A single phenylalanine is the only aromatic residue at this site on the bacterial small ribosomal subunit protein uS5. It lies among strands and helices that mix aliphatic and charged side chains.

Target sequence: MAEEKLKEKVLMVRRVAKVVEGGKRLHFNALVAVGDGNSMVGIGYAKANELIDAVRKAINKAKKNMFTVKFQRKQRTIPHEVEIEYKSCKLVMKPAAPGTGIIAETNLRSILELAGYHDVITKIIGSTNPILVAKVAVMALNSLETPEEVAKRRGISISKMFGISTTEK

Starting minibinder, 85 residues: EEEEFDPEEFEKYDKEYQKMVKKFRKKGKPPTLFAFLKFMQKIGNAAVMDIFFEIFRENYGGNIFTSLKKLKKEEEEDEEEERRQ

The two are predicted to dock like this:
Amino acid sequence: MAEEKLKEKVLMVRRVAKVVEGGKRLHFNALVAVGDGNSMVGIGYAKANELIDAVRKAINKAKKNMFTVKFQRKQRTIPHEVEIEYKSCKLVMKPAAPGTGIIAETNLRSILELAGYHDVITKIIGSTNPILVAKVAVMALNSLETPEEVAKRRGISISKMFGISTTEK
Amino acid sequence: EEEEFDPEEFEKYDKEYQKMVKKFRKKGKPPTLFAFLKFMQKIGNAAVMDIFFEIFRENYGGNIFTSLKKLKKEEEEDEEEERRQ
Repeated sequence: MAEEKLKEKVLMVRRVAKVVEGGKRLHFNALVAVGDGNSMVGIGYAKANELIDAVRKAINKAKKNMFTVKFQRKQRTIPHEVEIEYKSCKLVMKPAAPGTGIIAETNLRSILELAGYHDVITKIIGSTNPILVAKVAVMALNSLETPEEVAKRRGISISKMFGISTTEK
Repeated sequence: EEEEFDPEEFEKYDKEYQKMVKKFRKKGKPPTLFAFLKFMQKIGNAAVMDIFFEIFRENYGGNIFTSLKKLKKEEEEDEEEERRQ
């Protein structure tokens, strides 16, 4: 397996009391990020009666949810700016030069590090609820396109309609 | 809205947290994730639980890394230690 040495990071744990017949029962939630540190990251959220089990379940879900992220040509940053909003959480991410580091909220930083980014500038506007942060992060990373992908889509389309080259001076 | 910070519960579990840390310090090792999660499971107040999660993350790894194999190994070590005491 080329695989991989996957790294897992617990982003959040919470205790939840659930009222049932006969009293209260304790349930635990865990949010986990998994990544290879190179190009893939996944997020898992799970519940269980014991905290350890919630973490184990979340790790397994994160592994099943892994996806490939995109980079700017030979740099460990995102290819372009992106803005994503989900409920009360808005995430803005911008490419950054080598040496900048990841400037991000704690959980977002963990997700970006696990995905293999070294330099990204981000800002979260509104809620920093870890579940919402993880959701907008996944949405933002999935929306990224490489320059080659953009050029192929636009160039092919534009060429067919109008021709791209001009013979002007 | 849920739960206000409970200072008495914080003080109680701060003593337990320090005891856990000291036990691992005697071995020259940082606390394991399993030991920390076992400690966290005892806490009833959500605000106190959140504080200890942040304290642990800050002190022993802004990046809390684990794997299922490592977590299981830590669980086995903890259970073996309990039987000796």

All structures and effects here come from computation, not experiment. Each variant is built on and compared with the incumbent, the best design so far. Substituted residues belong to the binder, and the residues they touch to the target.

## Variant 1

Q: Gln41 lies against target Phe28, Glu50 and Leu51, hydrogen-bonding to the Leu51 backbone. Could Gln41Val cost the binder some predicted grip?

A: Yes, the modelled grip loosens, and no reliable pose emerges. Short, branched valine probably lacks glutamine's reach.

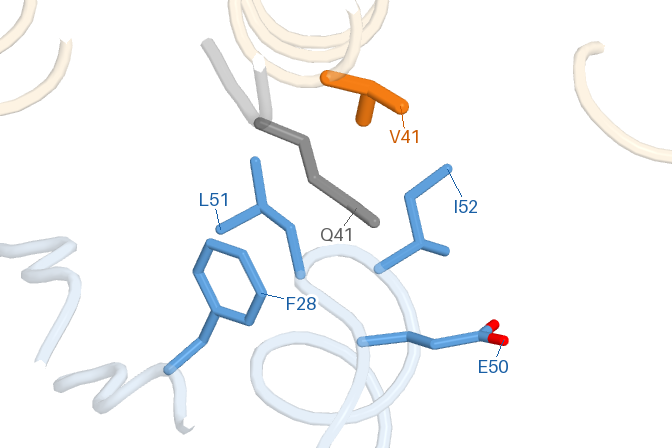
Gln41Val near Phe28, Glu50 and Leu51, with the old side chain gray, the new one orange and target residues blue. Here and below, any dashes link polar atoms that lie close in one sampled model; the description keeps to bonds found in a majority of the models.

## Variant 2

Q: Glu3 forms a salt bridge with target Arg15, Leu37 contacts Leu51, Ile52 and Val55, and Ser67's backbone bonds to Glu8. Will predicted binding be less tight after Glu3Asp/Leu37Ile/Ser67Pro?

A: Yes, less tight, with the binder's placement uncertain. A shorter acid, altered branching or proline's missing backbone NH could each be responsible.

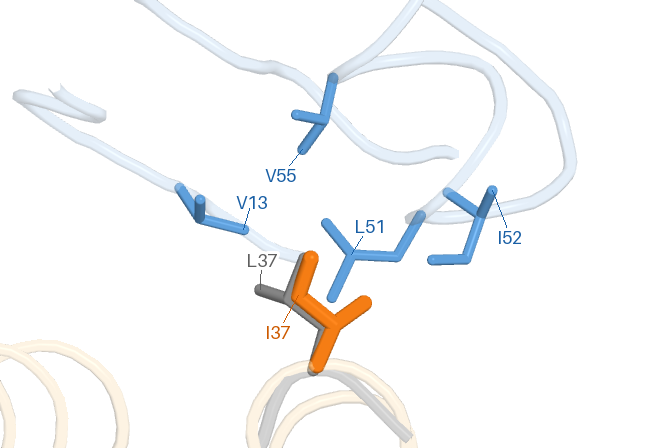
Leu37Ile beside Val13, Leu51, Ile52 and Val55.

## Variant 3

Q: Leu33 only grazes target Val10. Does Leu33Glu improve predicted binding over the incumbent?

A: No, it declines, and the model finds no dependable pose. So light a contact explains little, though a charge may be unwelcome in nonpolar surroundings.

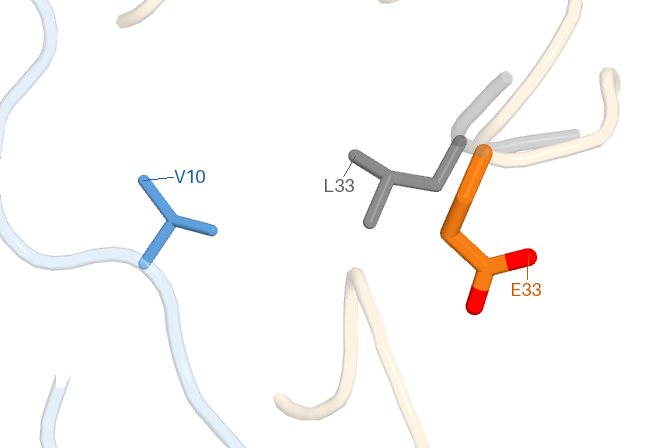
Leu33Glu near Val10.

## Variant 4

Q: Gln41 meets target Phe28, Glu50 and Leu51, while Leu68 rests on Arg56 and Ile59. Is Gln41Glu/Leu68Gly positive, negative or null for predicted affinity?

A: Null, most likely, so the incumbent stays. Glu41 keeps Phe28 and Leu51 but loses Glu50 and the hydrogen bond. Gly68 trades packing for a backbone bond to Glu8. Since glutamate is tolerated here, length may matter more at position 41 than the hydrogen bond.

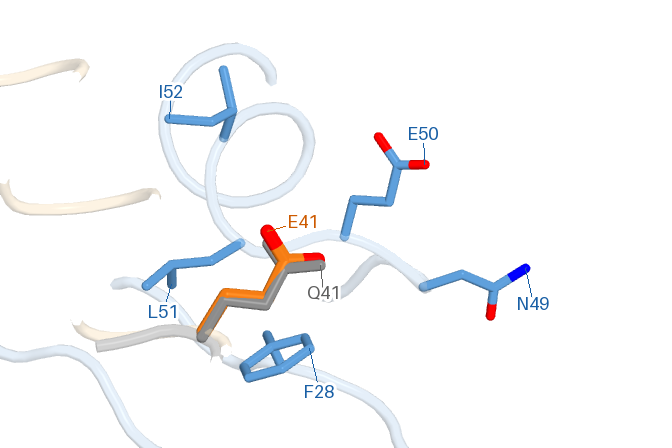
Gln41Glu with Phe28, Glu50 and Leu51.

## Variant 5

Q: Ile43, in a loop, just brushes target Arg15. Could Ile43Gln weaken the modelled grip?

A: Yes, it weakens, leaving no trustworthy pose. The contacts do not say why, but a branched nonpolar residue may help shape the loop.

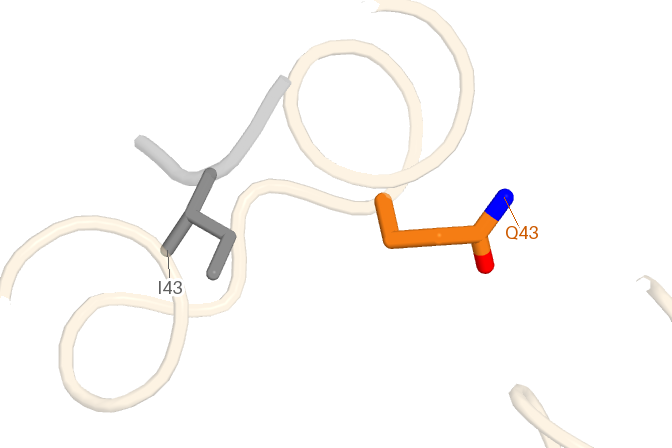
Ile43Gln laid onto the incumbent's pose, with no target residue close enough to draw.

## Variant 6

Q: Ile43Asp puts an acid at that same light contact with target Arg15. Is the target predicted to be held less tightly?

A: Yes, less tightly, again without a settled pose. A nearby arginine does not guarantee a salt bridge, and this position seems to dislike polar side chains.

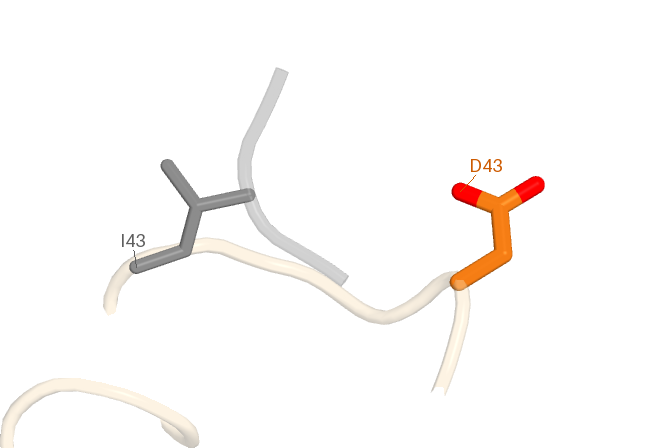
Ile43Asp laid onto the incumbent's pose, with no target residue in drawing range.

## Variant 7

Q: Glu3 and Glu75 form salt bridges with target Arg15 and Arg56, respectively. Does Glu3Asp/Glu75Ala improve computed binding?

A: No, it declines, and the pose is unresolved. Shortening one acid and removing the other may disrupt both bridges, but their effects cannot be separated.

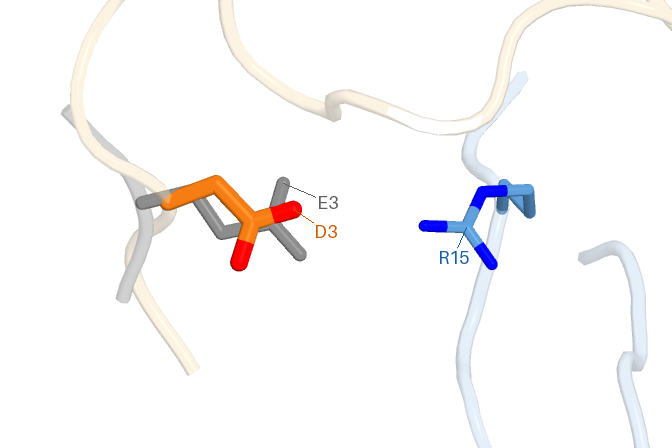
Glu3Asp beside Arg15.

## Variant 8

Q: Met49 covers target Val13, Arg14, Arg15 and Phe28, and Phe65 touches Lys7 and Leu114. Is Met49Phe/Phe65Tyr positive, negative or null for predicted affinity?

A: Positive, most likely, and it becomes the incumbent. Phe49 adds Leu51 to its contacts, Tyr65 adds Lys9, and Ile43's backbone now bonds to Arg15. Broader packing may explain the gain, though neither substitution can claim it alone.

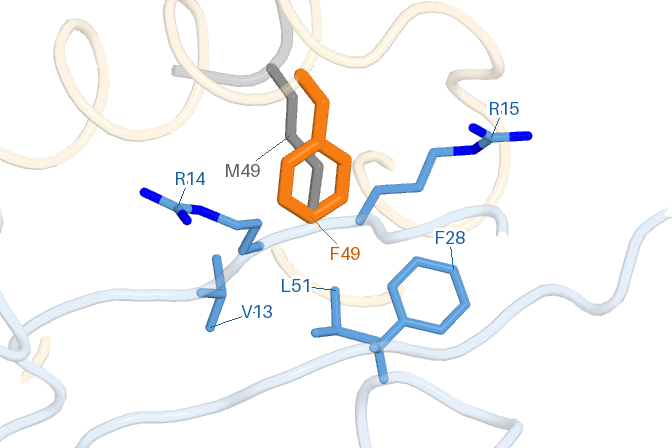
Met49Phe among Val13, Arg14, Arg15, Phe28 and Leu51.

## Variant 9

Q: Leu37 nestles against target Leu51, Ile52 and Val55. Could Leu37Arg cost some predicted grip?

A: Yes, the modelled grip loosens greatly, and no credible pose remains. This hydrophobic patch probably cannot accommodate a long, charged side chain.

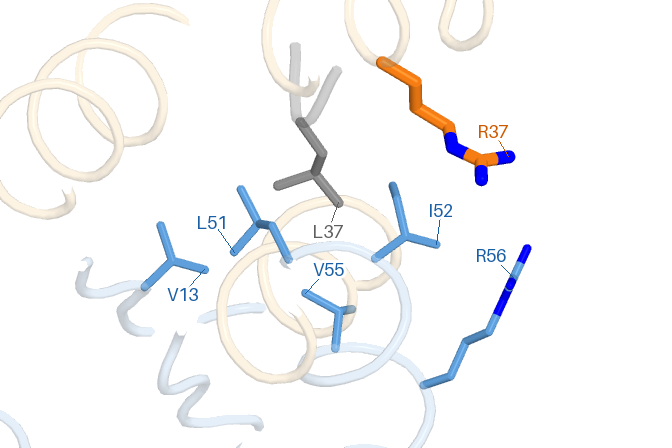
Leu37Arg laid onto the incumbent's pose, near Leu51, Ile52, Val55 and Arg56.

## Variant 10

Q: Phe34 touches target Ile52, Phe49 spans the patch around Phe28, and Ile64 contacts Lys9 and Val10. Will computed binding be less tight after Phe34Met/Phe49Trp/Ile64Trp?

A: Yes, far less tight, with no reliable placement. Two tryptophans may overcrowd the interface, although losing the ring at position 34 could contribute.

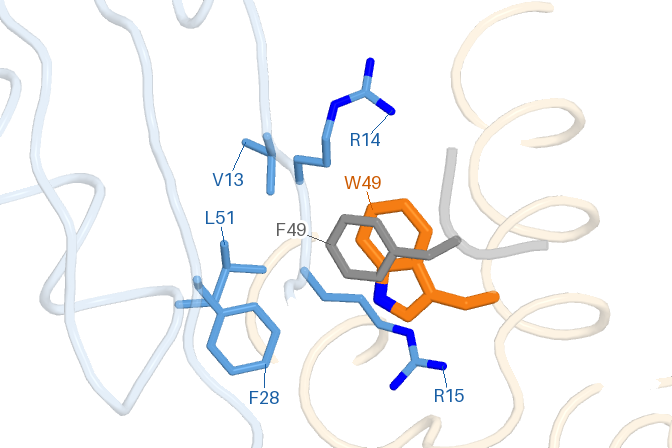
Phe49Trp with Val13, Arg14, Arg15, Phe28 and Leu51.

## Variant 11

Q: Ile64's side chain leans on target Lys9 and Val10. Does Ile64Leu improve predicted binding?

A: Yes, greatly, making this the incumbent. Leu64 forms a backbone-to-backbone hydrogen bond with Val10, while binder Phe53 loses its Val10 contact and binder Arg57 its bond to Asn107. Moving the branch away from the main chain plausibly lets the binder settle against the target strand.

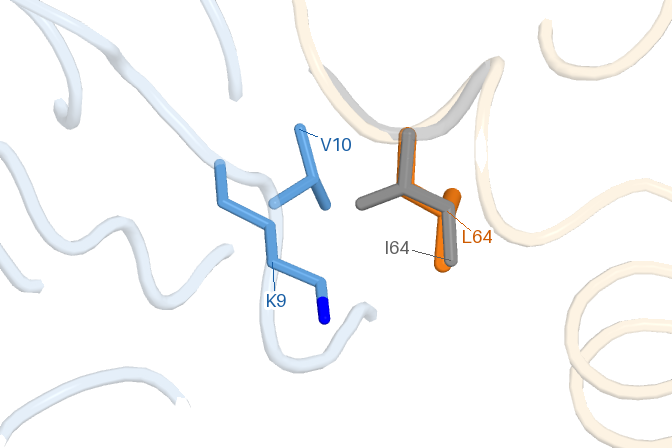
Ile64Leu beside Lys9 and Val10.

## Variant 12

Q: Glu3 now pairs with target Arg15 and Lys24, and Leu37 still contacts Leu51, Ile52 and Val55. Is Glu3Leu/Leu37Gln positive, negative or null for predicted affinity?

A: Strongly negative, most likely, and the pose is undetermined. Either mismatch could be responsible: a nonpolar residue facing positive charges, or a polar one facing a hydrophobic patch.

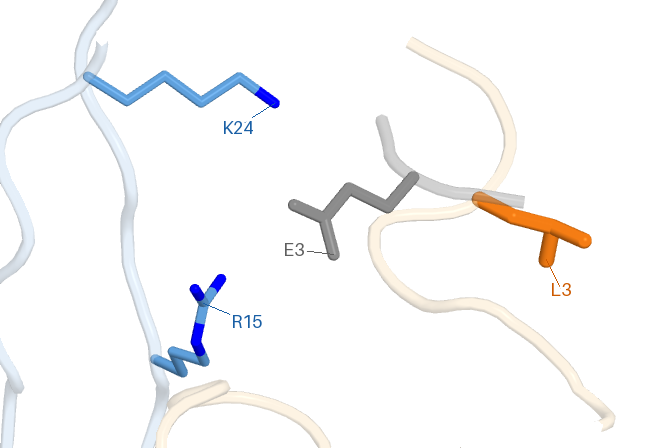
Glu3Leu laid onto the incumbent's pose, near Arg15 and Lys24.

## Variant 13

Q: Glu11 has no lasting target contact, Ile43's backbone bonds to Arg15, and Asp50 now only skims Val13. Could Glu11Lys/Ile43Val/Asp50Ala loosen the modelled grip?

A: No, it tightens, and this variant takes over as incumbent. Val43 keeps the backbone bond and stays branched and nonpolar, while Lys11 and Ala50 make no persistent contact. The contacts do not explain the gain.

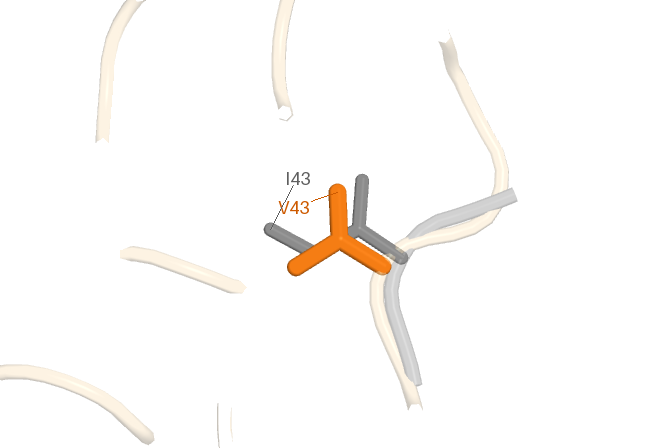
Ile43Val, with no target residue close enough to draw.

## Variant 14

Q: Phe49 covers target Val13, Arg14, Arg15, Phe28 and Leu51, and Leu64 pairs backbones with Val10. Is the target predicted to be held less tightly after Phe49Met/Leu64Ile?

A: Yes, much less tightly. Met49 keeps all those partners, but Ile64 exchanges the Val10 bond for contact with Lys9. Binder Val43 also loses its Arg15 bond, and binder Leu71 leaves Ile52. Given variant 11, position 64 is the likelier cause.

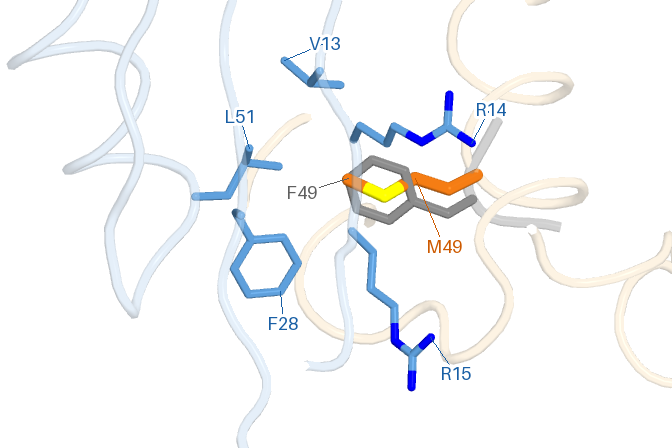
Phe49Met among Val13, Arg14, Arg15, Phe28 and Leu51.

## Variant 15

Q: Phe49 occupies the patch around target Phe28, Phe56 has no regular partner, and Glu75 pairs with Arg56. Does Phe49Met/Phe56Tyr/Glu75Gln improve computed binding?

A: No, it is on a par, and the incumbent stays. Met49 covers the same patch, while Tyr56 and Gln75 make no lasting contact. The Arg56 bridge appears dispensable here, perhaps offset by added packing, such as binder Phe53 on Val10.

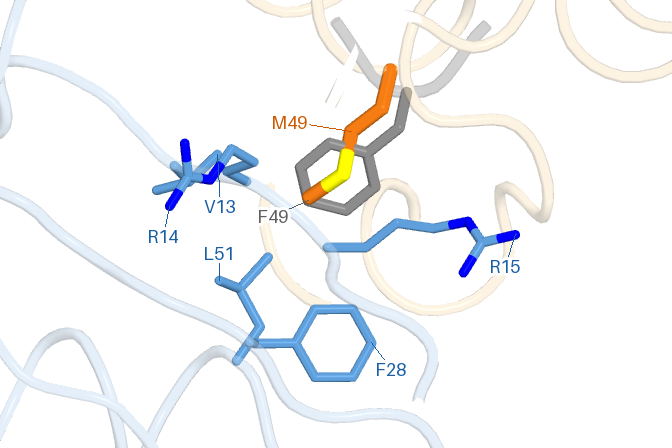
Phe49Met against Val13, Arg14, Arg15, Phe28 and Leu51.

## Variant 16

Q: Phe34 rests on target Ile52, and Phe49 on the Phe28 patch. Is Phe34Tyr/Phe49Met positive, negative or null for predicted affinity?

A: Null, most likely, leaving the incumbent in place. Both new residues keep their predecessors' partners. With Leu64 retained, methionine seems to serve about as well as phenylalanine at position 49.

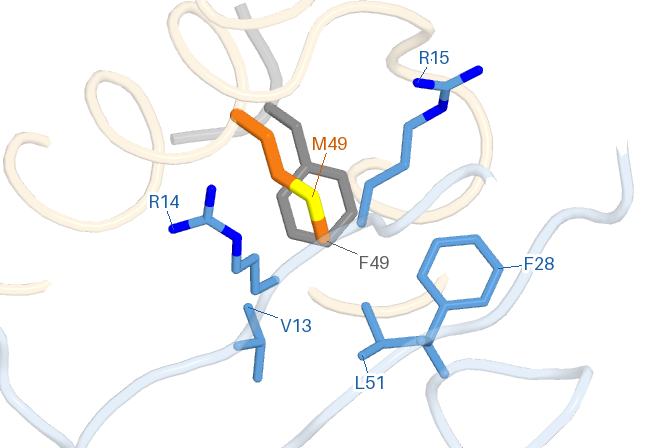
Phe49Met near Val13, Arg14, Arg15, Phe28 and Leu51.

## Variant 17

Q: Phe34 and Phe49 sit as before, and Gly62 has no regular target partner. Could Phe34Tyr/Phe49Met/Gly62Glu cost some predicted grip?

A: No, the modelled grip stays about the same, so the incumbent holds. Tyr34 and Met49 preserve the packing, and Glu62 finds no steady partner, which probably explains its small effect.

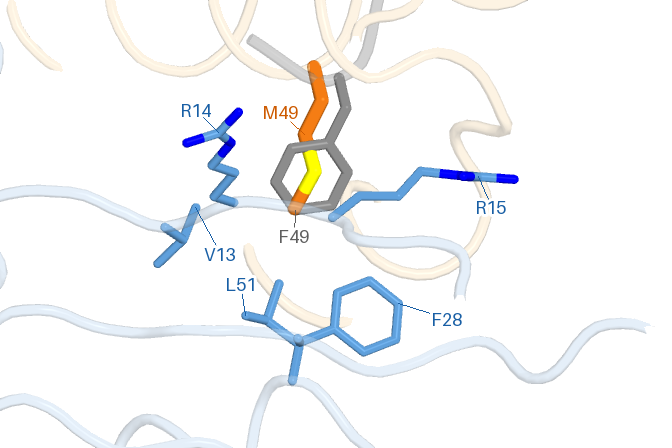
Phe49Met beside Val13, Arg14, Arg15, Phe28 and Leu51.

## The resulting design

Variant 13 is the best overall. It carries Glu11Lys/Ile43Val/Met49Phe/Asp50Ala/Ile64Leu/Phe65Tyr and is predicted to bind far better than the start, with a confidently modelled interface.

Final sequence: EEEEFDPEEFKKYDKEYQKMVKKFRKKGKPPTLFAFLKFMQKVGNAAVFAIFFEIFRENYGGNLYTSLKKLKKEEEEDEEEERRQ

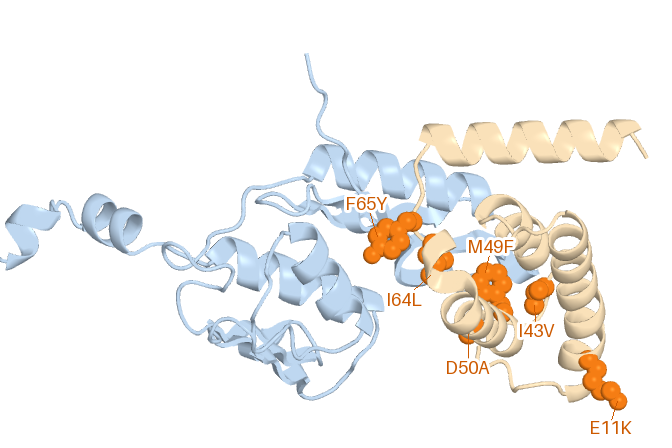
The final complex, target pale blue and binder pale orange, with side chains that differ from the start as orange spheres.

## What the target wants

The predictions favor backbone pairing along the target strand, with binder Leu64 bonded to Val10 and Thr66 to Glu8. Leucine rather than isoleucine at position 64 is the clearest single gain.

They also favor nonpolar cover, with binder Leu37 on target Leu51, Ile52 and Val55, and binder Phe53 on Leu11, Met12 and Val13. Position 49 takes phenylalanine or methionine over the Phe28 patch, and position 34 takes phenylalanine or tyrosine against Ile52.

Position 41 seems to need glutamine's length, and position 43 a branched nonpolar residue. Binder Glu3 is worth keeping opposite target Arg15, although it is never changed alone, whereas the Glu75 bridge looks less essential.

The predictions disfavor arginine at binder position 37, glutamate at 33, valine at 41, and glutamine or aspartate at 43. Glutamine or isoleucine at 37, tryptophan at 49 or 64, and proline at 67 are also suspect, though they appear only in combinations.